# Substitutions at the interface of a helical minibinder

The starting design is a 91-residue minibinder that lays two helices against a helical surface of its target, an Actinidia rufa protein described as similar to SLOW GROWTH 1. The target sequence may be one domain of that protein.

Target: MIRGFSKSPTPSESLSVYNYMVQFGVPVDHFTYPFVLTTCARLGEVRLGRRFHCEVVRNDFDSDLFVVNALMQFYGSCGCFRDACQVFDESPVRDVVT

Starting design: SFKEIVKLIRKLLRMIIGVLESGEPGSREMVASLLRSVILFLKIAVKEDGEKAKDVIKEVQSFLNKLIPKFSGHEVNELRKAKNKVKKLAQ

Here is the predicted structure of the unmutated complex.
């Protein structure tokens, strides 16, 4: 759905779509978090992105390599390089690449 | 700091090897995503210290050159695309 637009949505449109999904109980998937984290990076919304990081862990998406990579990209784009390193180091995906 | 950026790049390179060796469905999309992250952090490294970044760029170039002949299939196209992007960063 989110990627079905004829053109890329603006950051505020992206967050509105996410809020709509939550409001109507639409399940999140491994495309949801990369989408909203990219939006947070573009808006400079570091606190909101950290909240999504908590959601990733709470919903057990921290074993999904696409989601982990999106978190690394988000923190890297925000200049939070220590956090970016920690995401990988603490993630179950290390077991796949070790 | 610059050291942390280099650590991130090296972690990403190890992740790419793991995905390529796994042979799991969806490996092409995953390798493409990880390579985009490598390019992102290389660009940041260049902004932080362009002279030191030259060594990191060479390390990534060597990595890609070693992997491309070892693999066949759609994943190799992603490695070749990344090789071209990294070459532009070296200029």
């Amino acid at each position: 759905m989110i990627r079905g637009f004829s053109k890329s949505p603006t950051p505020s449109e992206s967050l509105s779509v996410y809020n709509y999904m939550v409001q109507f109980g639409v399940p999140v998937d491994h495309f949801t978090y990369p989408f909203v984290l990219t939006t947070c990076a573009r808006l400079g919304e570091v606190r909101l992105g950290r909240r999504f990081h908590c959601e990733v862990v709470r919903n057990d998406f921290d074993s999904d390599l696409f989601v982990v990579n999106a978190l690394m990209q988000f923190y890297g784009s925000c200049g939070c390089f220590r956090d970016a390193c920690q995401v990988f180091d603490e993630s179950p995906v290390r077991d796949v690449v070790t | 700091s610059f050291k942390e950026i280099v650590k991130l790049i090296r972690k990403l390179l190890r992740m790419i090897i793991g995905v390529l060796e796994s042979g799991e469905p969806g490996s092409r999309e995953m390798v493409a995503s990880l390579l985009r992250s490598v390019i992102l952090f290389l660009k940041i490294a260049v902004k932080e210290d362009g002279e030191k970044a030259k060594d990191v760029i060479k390390e990534v170039q060597s990595f890609l050159n070693k992997l491309i002949p070892k693999f066949s299939g759609h994943e190799v196209n992603e490695l070749r695309k990344a090789k071209n992007k990294v070459k532009k960063l070296a200029q």

All structures and outcomes here come from computation, not from experiment.

On binder helix 1, I5, L8, L12 and M15 cover a largely nonpolar patch formed by target L65, M72, F81, A84, C85 and F88. Binder E4 and K11 form salt bridges with target R82 and D89, respectively. On helix 2, S33 hydrogen-bonds to target N69, and S37 to both N69 and Q73. To either side, binder E29 and M30 meet target F66, while F41 and I44 rest on target G76 and F81. Each mutant is compared with the parent sequence, the best design up to that point.

## 1. K11→E

K11→E makes the modelled interaction weaker. The lysine lies against target C85 and F88 and pairs with D89. Glutamate keeps only the F88 contact and brings a negative charge close to D89. Binder K7 takes over the salt bridge, but apparently cannot offset the repulsion and lost packing.

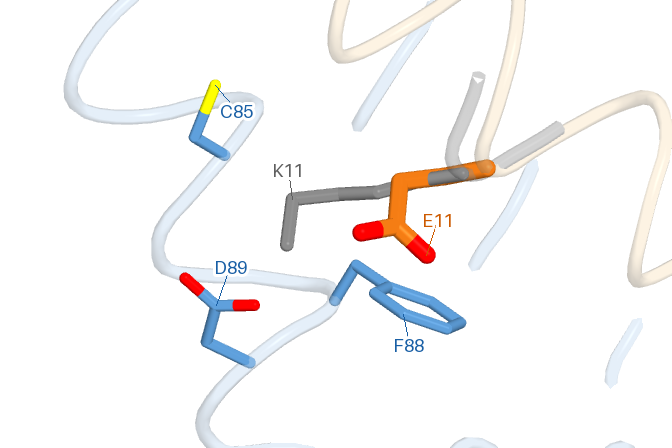
K11→E beside target C85, F88 and D89, with the old side chain in gray, the new one in orange and target residues in blue. Each close-up shows one of several predicted models, with close polar atoms joined by dashes; the text goes by what most predictions agree on, which may be fewer bonds.

## 2. L40→H and I44→R

With L40→H and I44→R, the modelled interface is essentially unchanged, and the parent sequence is retained. Histidine still meets target Q73, and arginine still meets target F81. These helix 2 positions seem to tolerate polar side chains long enough to preserve the packing.

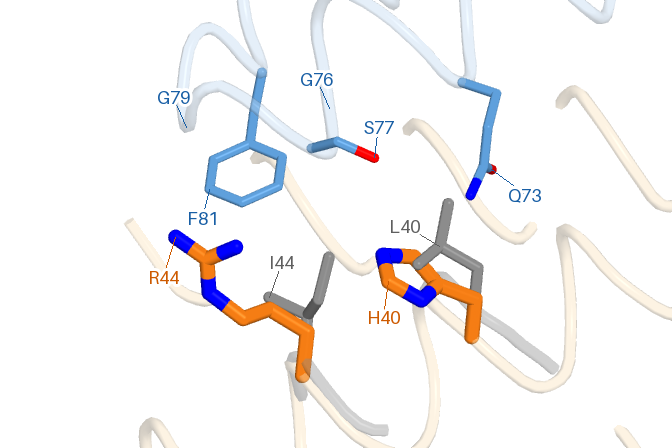
L40→H and I44→R near target Q73, G76, S77 and F81.

## 3. S33→N and S37→L

The modelled interface deteriorates sharply with S33→N and S37→L. Both serines hydrogen-bond to target N69 in the parent sequence, whereas the mutant cannot be placed reliably on the target. Leucine's larger, nonpolar side chain may fit poorly beside target N69 and Q73, although this pair does not separate the two effects.

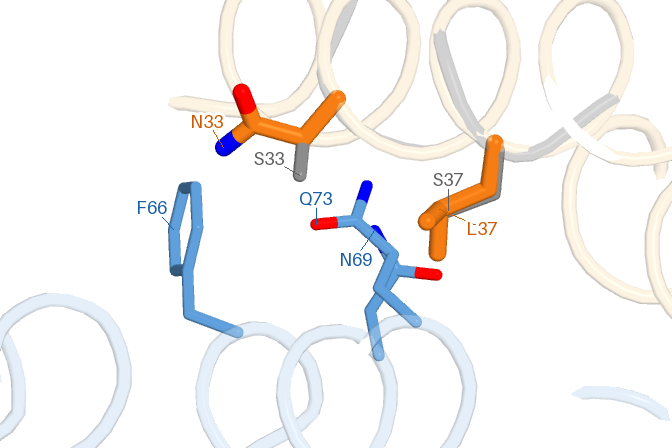
S33→N and S37→L laid onto the parent pose, with target F66, N69 and Q73.

## 4. E4→D and L40→V

Together, E4→D and L40→V weaken the modelled interaction. Aspartate preserves the salt bridge to target R82 and also touches F81, but the shorter valine hardly reaches target Q73. Binder S33 also loses its contact with target F66 and its backbone hydrogen bond to N69. A looser helix 2 is a plausible cause.

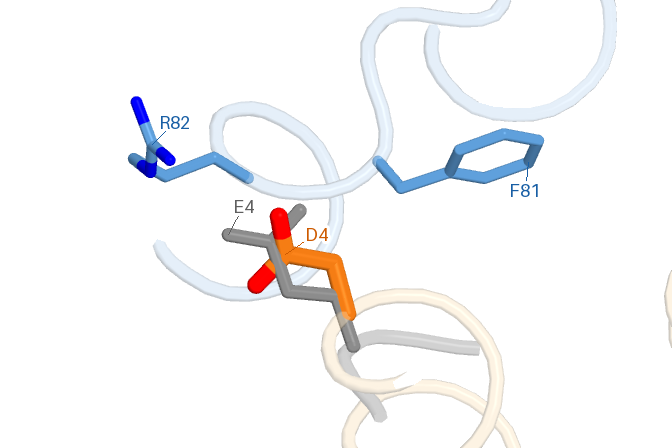
E4→D beside target F81 and R82.

## 5. K11→A and S37→E

Combining K11→A with S37→E gives a much weaker modelled interaction. No dependable pose emerges, so only the old contacts offer clues. Alanine cannot reproduce the salt bridge to target D89, and glutamate adds length and charge where serine bonds to target N69 and Q73. Either change could be responsible.

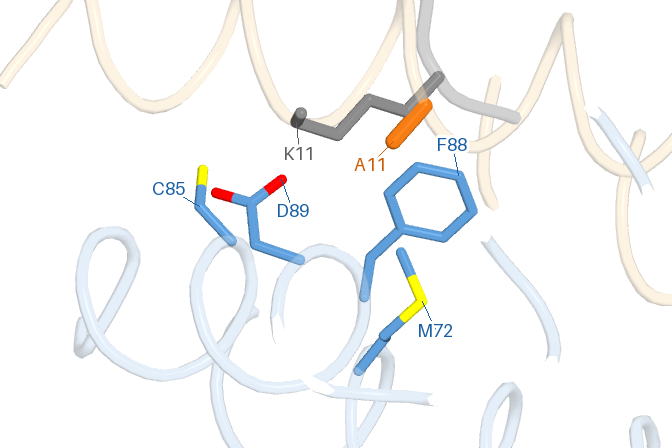
K11→A among target M72, C85, F88 and D89.

## 6. M15→V and I44→Q

In the M15→V and I44→Q mutant, the modelled interface deteriorates. Valine still touches target L65 and F88, and glutamine still touches target F81, but binder L12 loses target M72. A short, branched valine may fill the nonpolar patch less well than methionine, though the contacts explain little here.

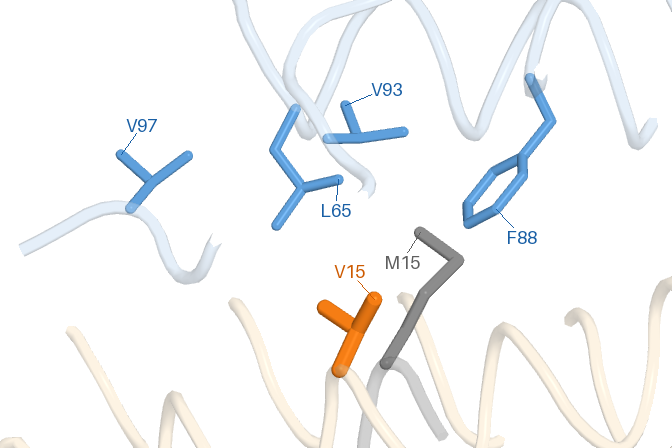
M15→V facing target L65, F88, V93 and V97.

## 7. K11→E and M15→F

K11→E paired with M15→F weakens the modelled interaction greatly and leaves the binder's placement uncertain. The charge reversal near target D89 is already unfavorable alone. The larger loss here suggests that a rigid phenylalanine adds a penalty of its own where flexible methionine fits against target L65 and F88.

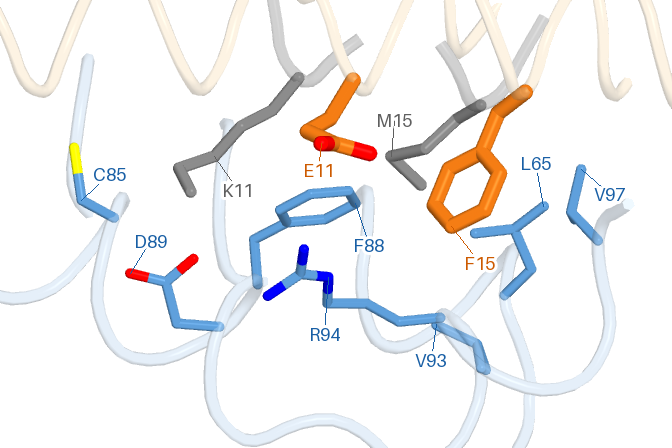
K11→E and M15→F with target L65, C85, F88 and D89.

## 8. M15→R and S37→K

The modelled interaction gets far weaker with M15→R and S37→K. The new contacts cannot be assigned with confidence. Arginine would bring charge to nonpolar target L65 and F88, while lysine would need more room than serine beside target N69 and Q73, so both are plausible mismatches.

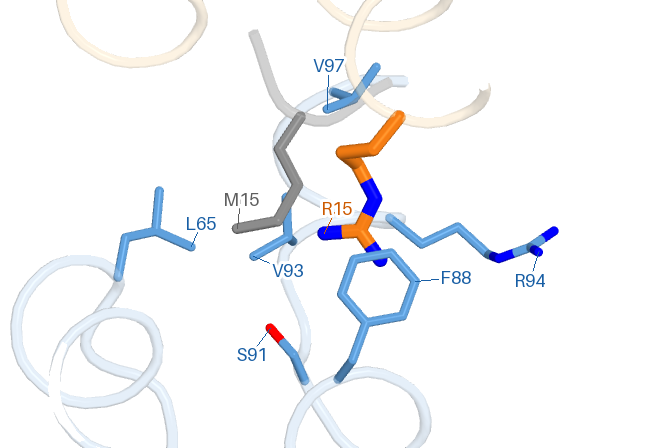
M15→R near target L65, F88, V93 and R94.

## 9. L8→V and F41→L

L8→V and F41→L cause a large deterioration of the modelled interface, with no well-defined pose. In the parent sequence, L8 nestles against target F81, A84 and C85, and F41 covers target G76. Both replacements are hydrophobic but smaller, which suggests that size and shape matter at one or both sites.

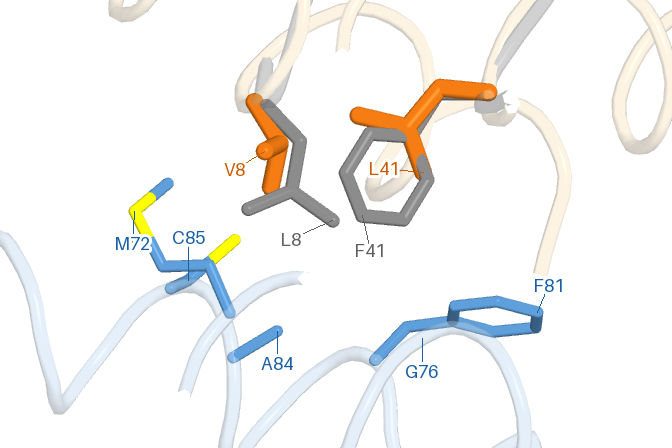
L8→V and F41→L superimposed on the parent pose, with target G76, F81, A84 and C85.

## 10. K11→E and L40→I

When K11→E accompanies L40→I, the modelled interaction gets weaker. The pose is too uncertain to show whether isoleucine keeps leucine's contact with target Q73. Since K11→E alone has a similar outcome, placing an acid near target D89 may be explanation enough.

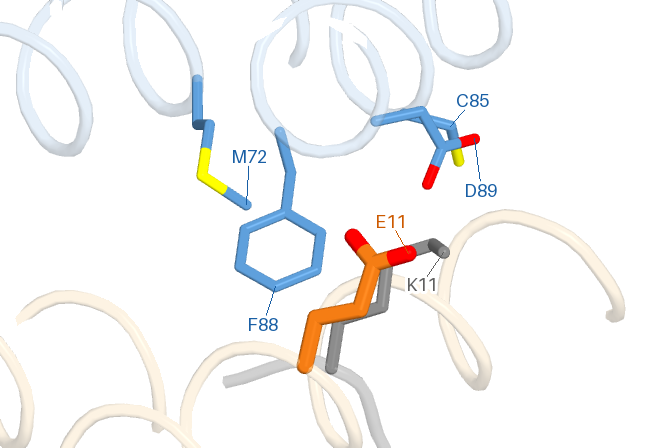
K11→E with target M72, C85, F88 and D89.

## 11. K11→Y

K11→Y makes the modelled interaction stronger. Tyrosine keeps the contacts with target C85 and F88, adds packing against M72 and D89, and replaces the salt bridge with a hydrogen bond to D89. Binder K7 now pairs with D89, and binder R14 reaches F88. The ring's broader contact appears to outweigh two losses: binder E29 leaves target F66, and S37 no longer bonds to target Q73. This mutant becomes the parent sequence.

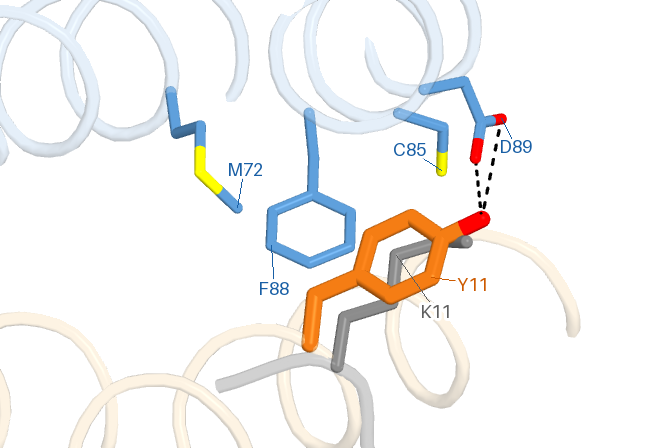
K11→Y among target M72, C85, F88 and D89.

## 12. L8→F and R14→N

With L8→F and R14→N, the modelled interface deteriorates severely, and no reliable pose remains. Phenylalanine may be too bulky for leucine's place against target F81, A84 and C85. Asparagine removes a positive charge near target R94, but probably also gives up arginine's contact with target F88.

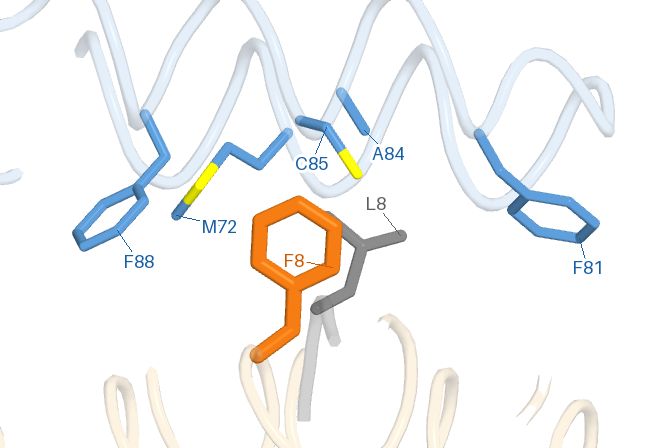
L8→F facing target M72, F81, A84 and C85.

## 13. S37→V

S37→V alone makes the modelled interaction much weaker. Valine lacks the hydroxyl that bonds to target N69, and the binder no longer has a clear placement. Mutants carrying leucine, glutamate or lysine here also fare very poorly, so the site seems to need a side chain that is both small and polar.

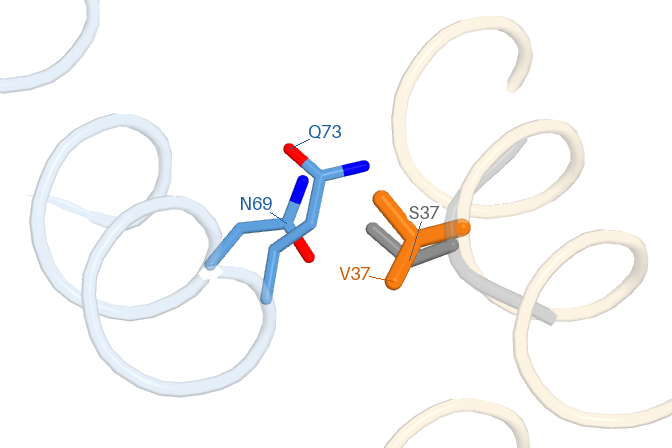
S37→V laid onto the parent pose, beside target N69 and Q73.

## 14. S33→N and E48→F

The modelled interface improves with S33→N and E48→F, and both are carried forward. Asparagine keeps the contact with target F66 and the backbone hydrogen bond to N69, but loses serine's other bond to N69. Phenylalanine just grazes target F81, where glutamate had no steady contact. These changes do not clearly explain the gain. The tolerance of asparagine does point to S37→L as the likelier problem in mutant 3.

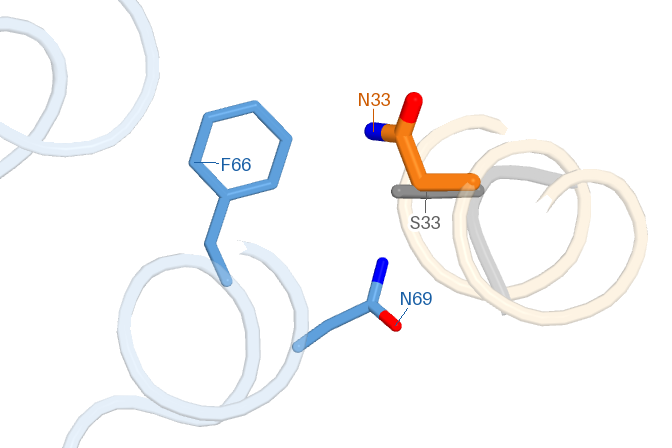
S33→N beside target F66 and N69.

## 15. Y11→F and F41→Y

Y11→F together with F41→Y yields a far weaker modelled interaction and no trustworthy pose. The first substitution removes the hydroxyl that bonds to target D89. The second adds a hydroxyl to the ring lying on target G76, where it may lack room or a partner. Their separate costs are unknown.

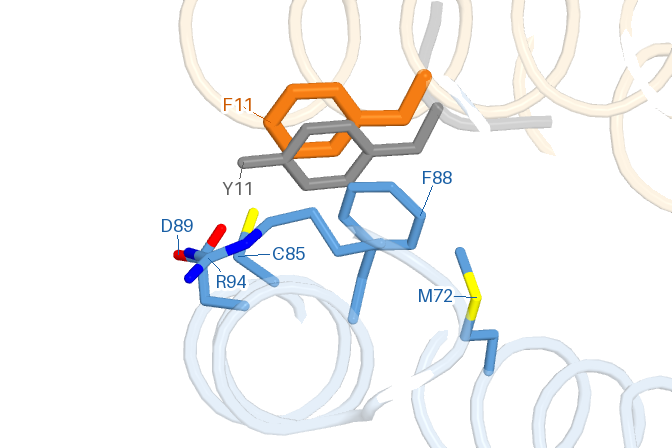
Y11→F with target C85, F88, D89 and R94.

## 16. S1→Q and M30→A

S1→Q and M30→A weaken the modelled interaction. Binder position 1 only brushes target F81 with either side chain. Alanine keeps methionine's contact with target F66 but loses L65, which may account for the decline. New contacts from binder V19 and L34 to target L65, and from M15 to target V93, apparently do not compensate.

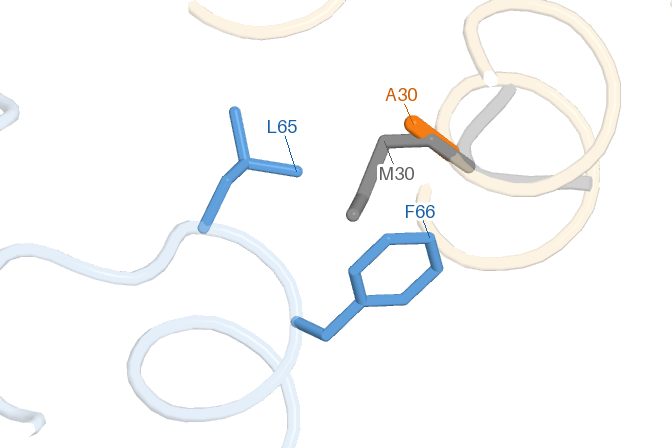
M30→A next to target L65 and F66.

## 17. F41→W

The single substitution F41→W makes the modelled interface deteriorate sharply. Tryptophan keeps target G76 and reaches F81, and binder E4 gains target C85. However, binder L8 loses target F81, L40 loses target Q73, and N33 loses its backbone hydrogen bond to target N69. The larger ring seems to make its extra contact by displacing neighbors on both helices.

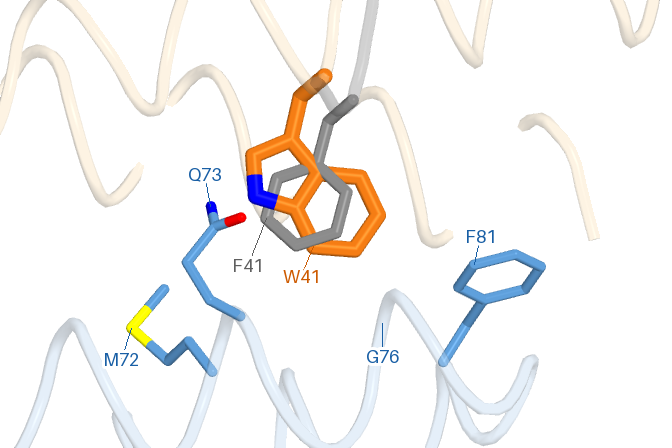
F41→W among target M72, Q73, G76 and F81.

## 18. E4→D and L34→S

With E4→D and L34→S, the modelled interaction gets stronger, and both substitutions are kept. Aspartate stays against target F81 and R82 but lacks the salt bridge. Where leucine merely touched target N69, serine hydrogen-bonds to N69 and Q73. Binder Y11 gains a hydrogen bond to target R94, M15 reaches target V68, and L8 trades target C85 for M72, while binder M30 and N33 lose target L65 and F66, respectively. Serine's polar match is a plausible source of the gain, but neither substitution is tested alone.

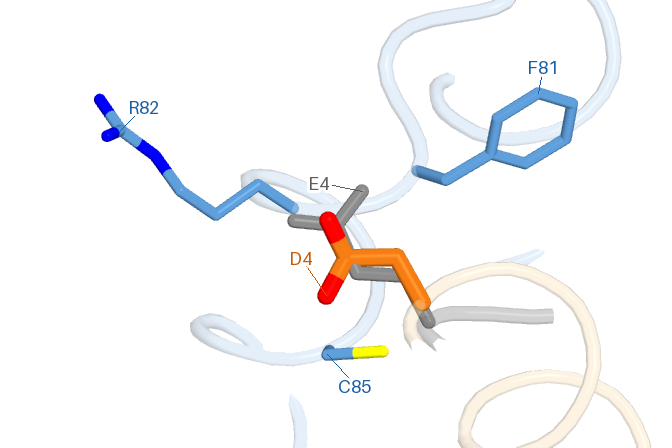
E4→D near target F81, R82 and C85.

## What the target wants from a binder

The best design is mutant 18, which carries E4→D, K11→Y, S33→N, L34→S and E48→F. Its modelled interaction is far stronger than that of the starting design, and its interface is predicted with confidence.

Final design: SFKDIVKLIRYLLRMIIGVLESGEPGSREMVANSLRSVILFLKIAVKFDGEKAKDVIKEVQSFLNKLIPKFSGHEVNELRKAKNKVKKLAQ

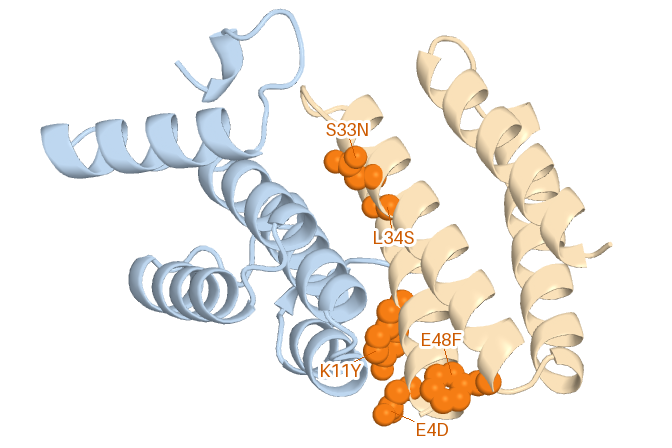
The final complex, with the target in pale blue, the binder in pale orange and side chains that differ from the start as orange spheres.

On helix 1, the predictions favor a hydrophobic face of I5, L8, L12 and M15 over the patch around target L65, M72, F81 and F88. Tyrosine is preferred at binder position 11, where it combines packing on target C85 and F88 with hydrogen bonds to D89 and R94. Binder K7 supplies the counter-charge to D89.

On helix 2, they favor small polar side chains opposite target N69 and Q73. Binder S34 makes those hydrogen bonds in the final design. S37 no longer does, but every earlier mutant that replaces it is predicted to be much weaker. On either side, methionine appears to suit position 30 against target F66, and phenylalanine position 41 against target G76 and F81. Binder positions 33, 40 and 44 accept some polar replacements.

The predictions argue against glutamate at position 11, larger or nonpolar side chains at 37, and tryptophan at 41. They also disfavor resizing L8, replacing M15 and shortening M30, although that evidence comes only from paired substitutions.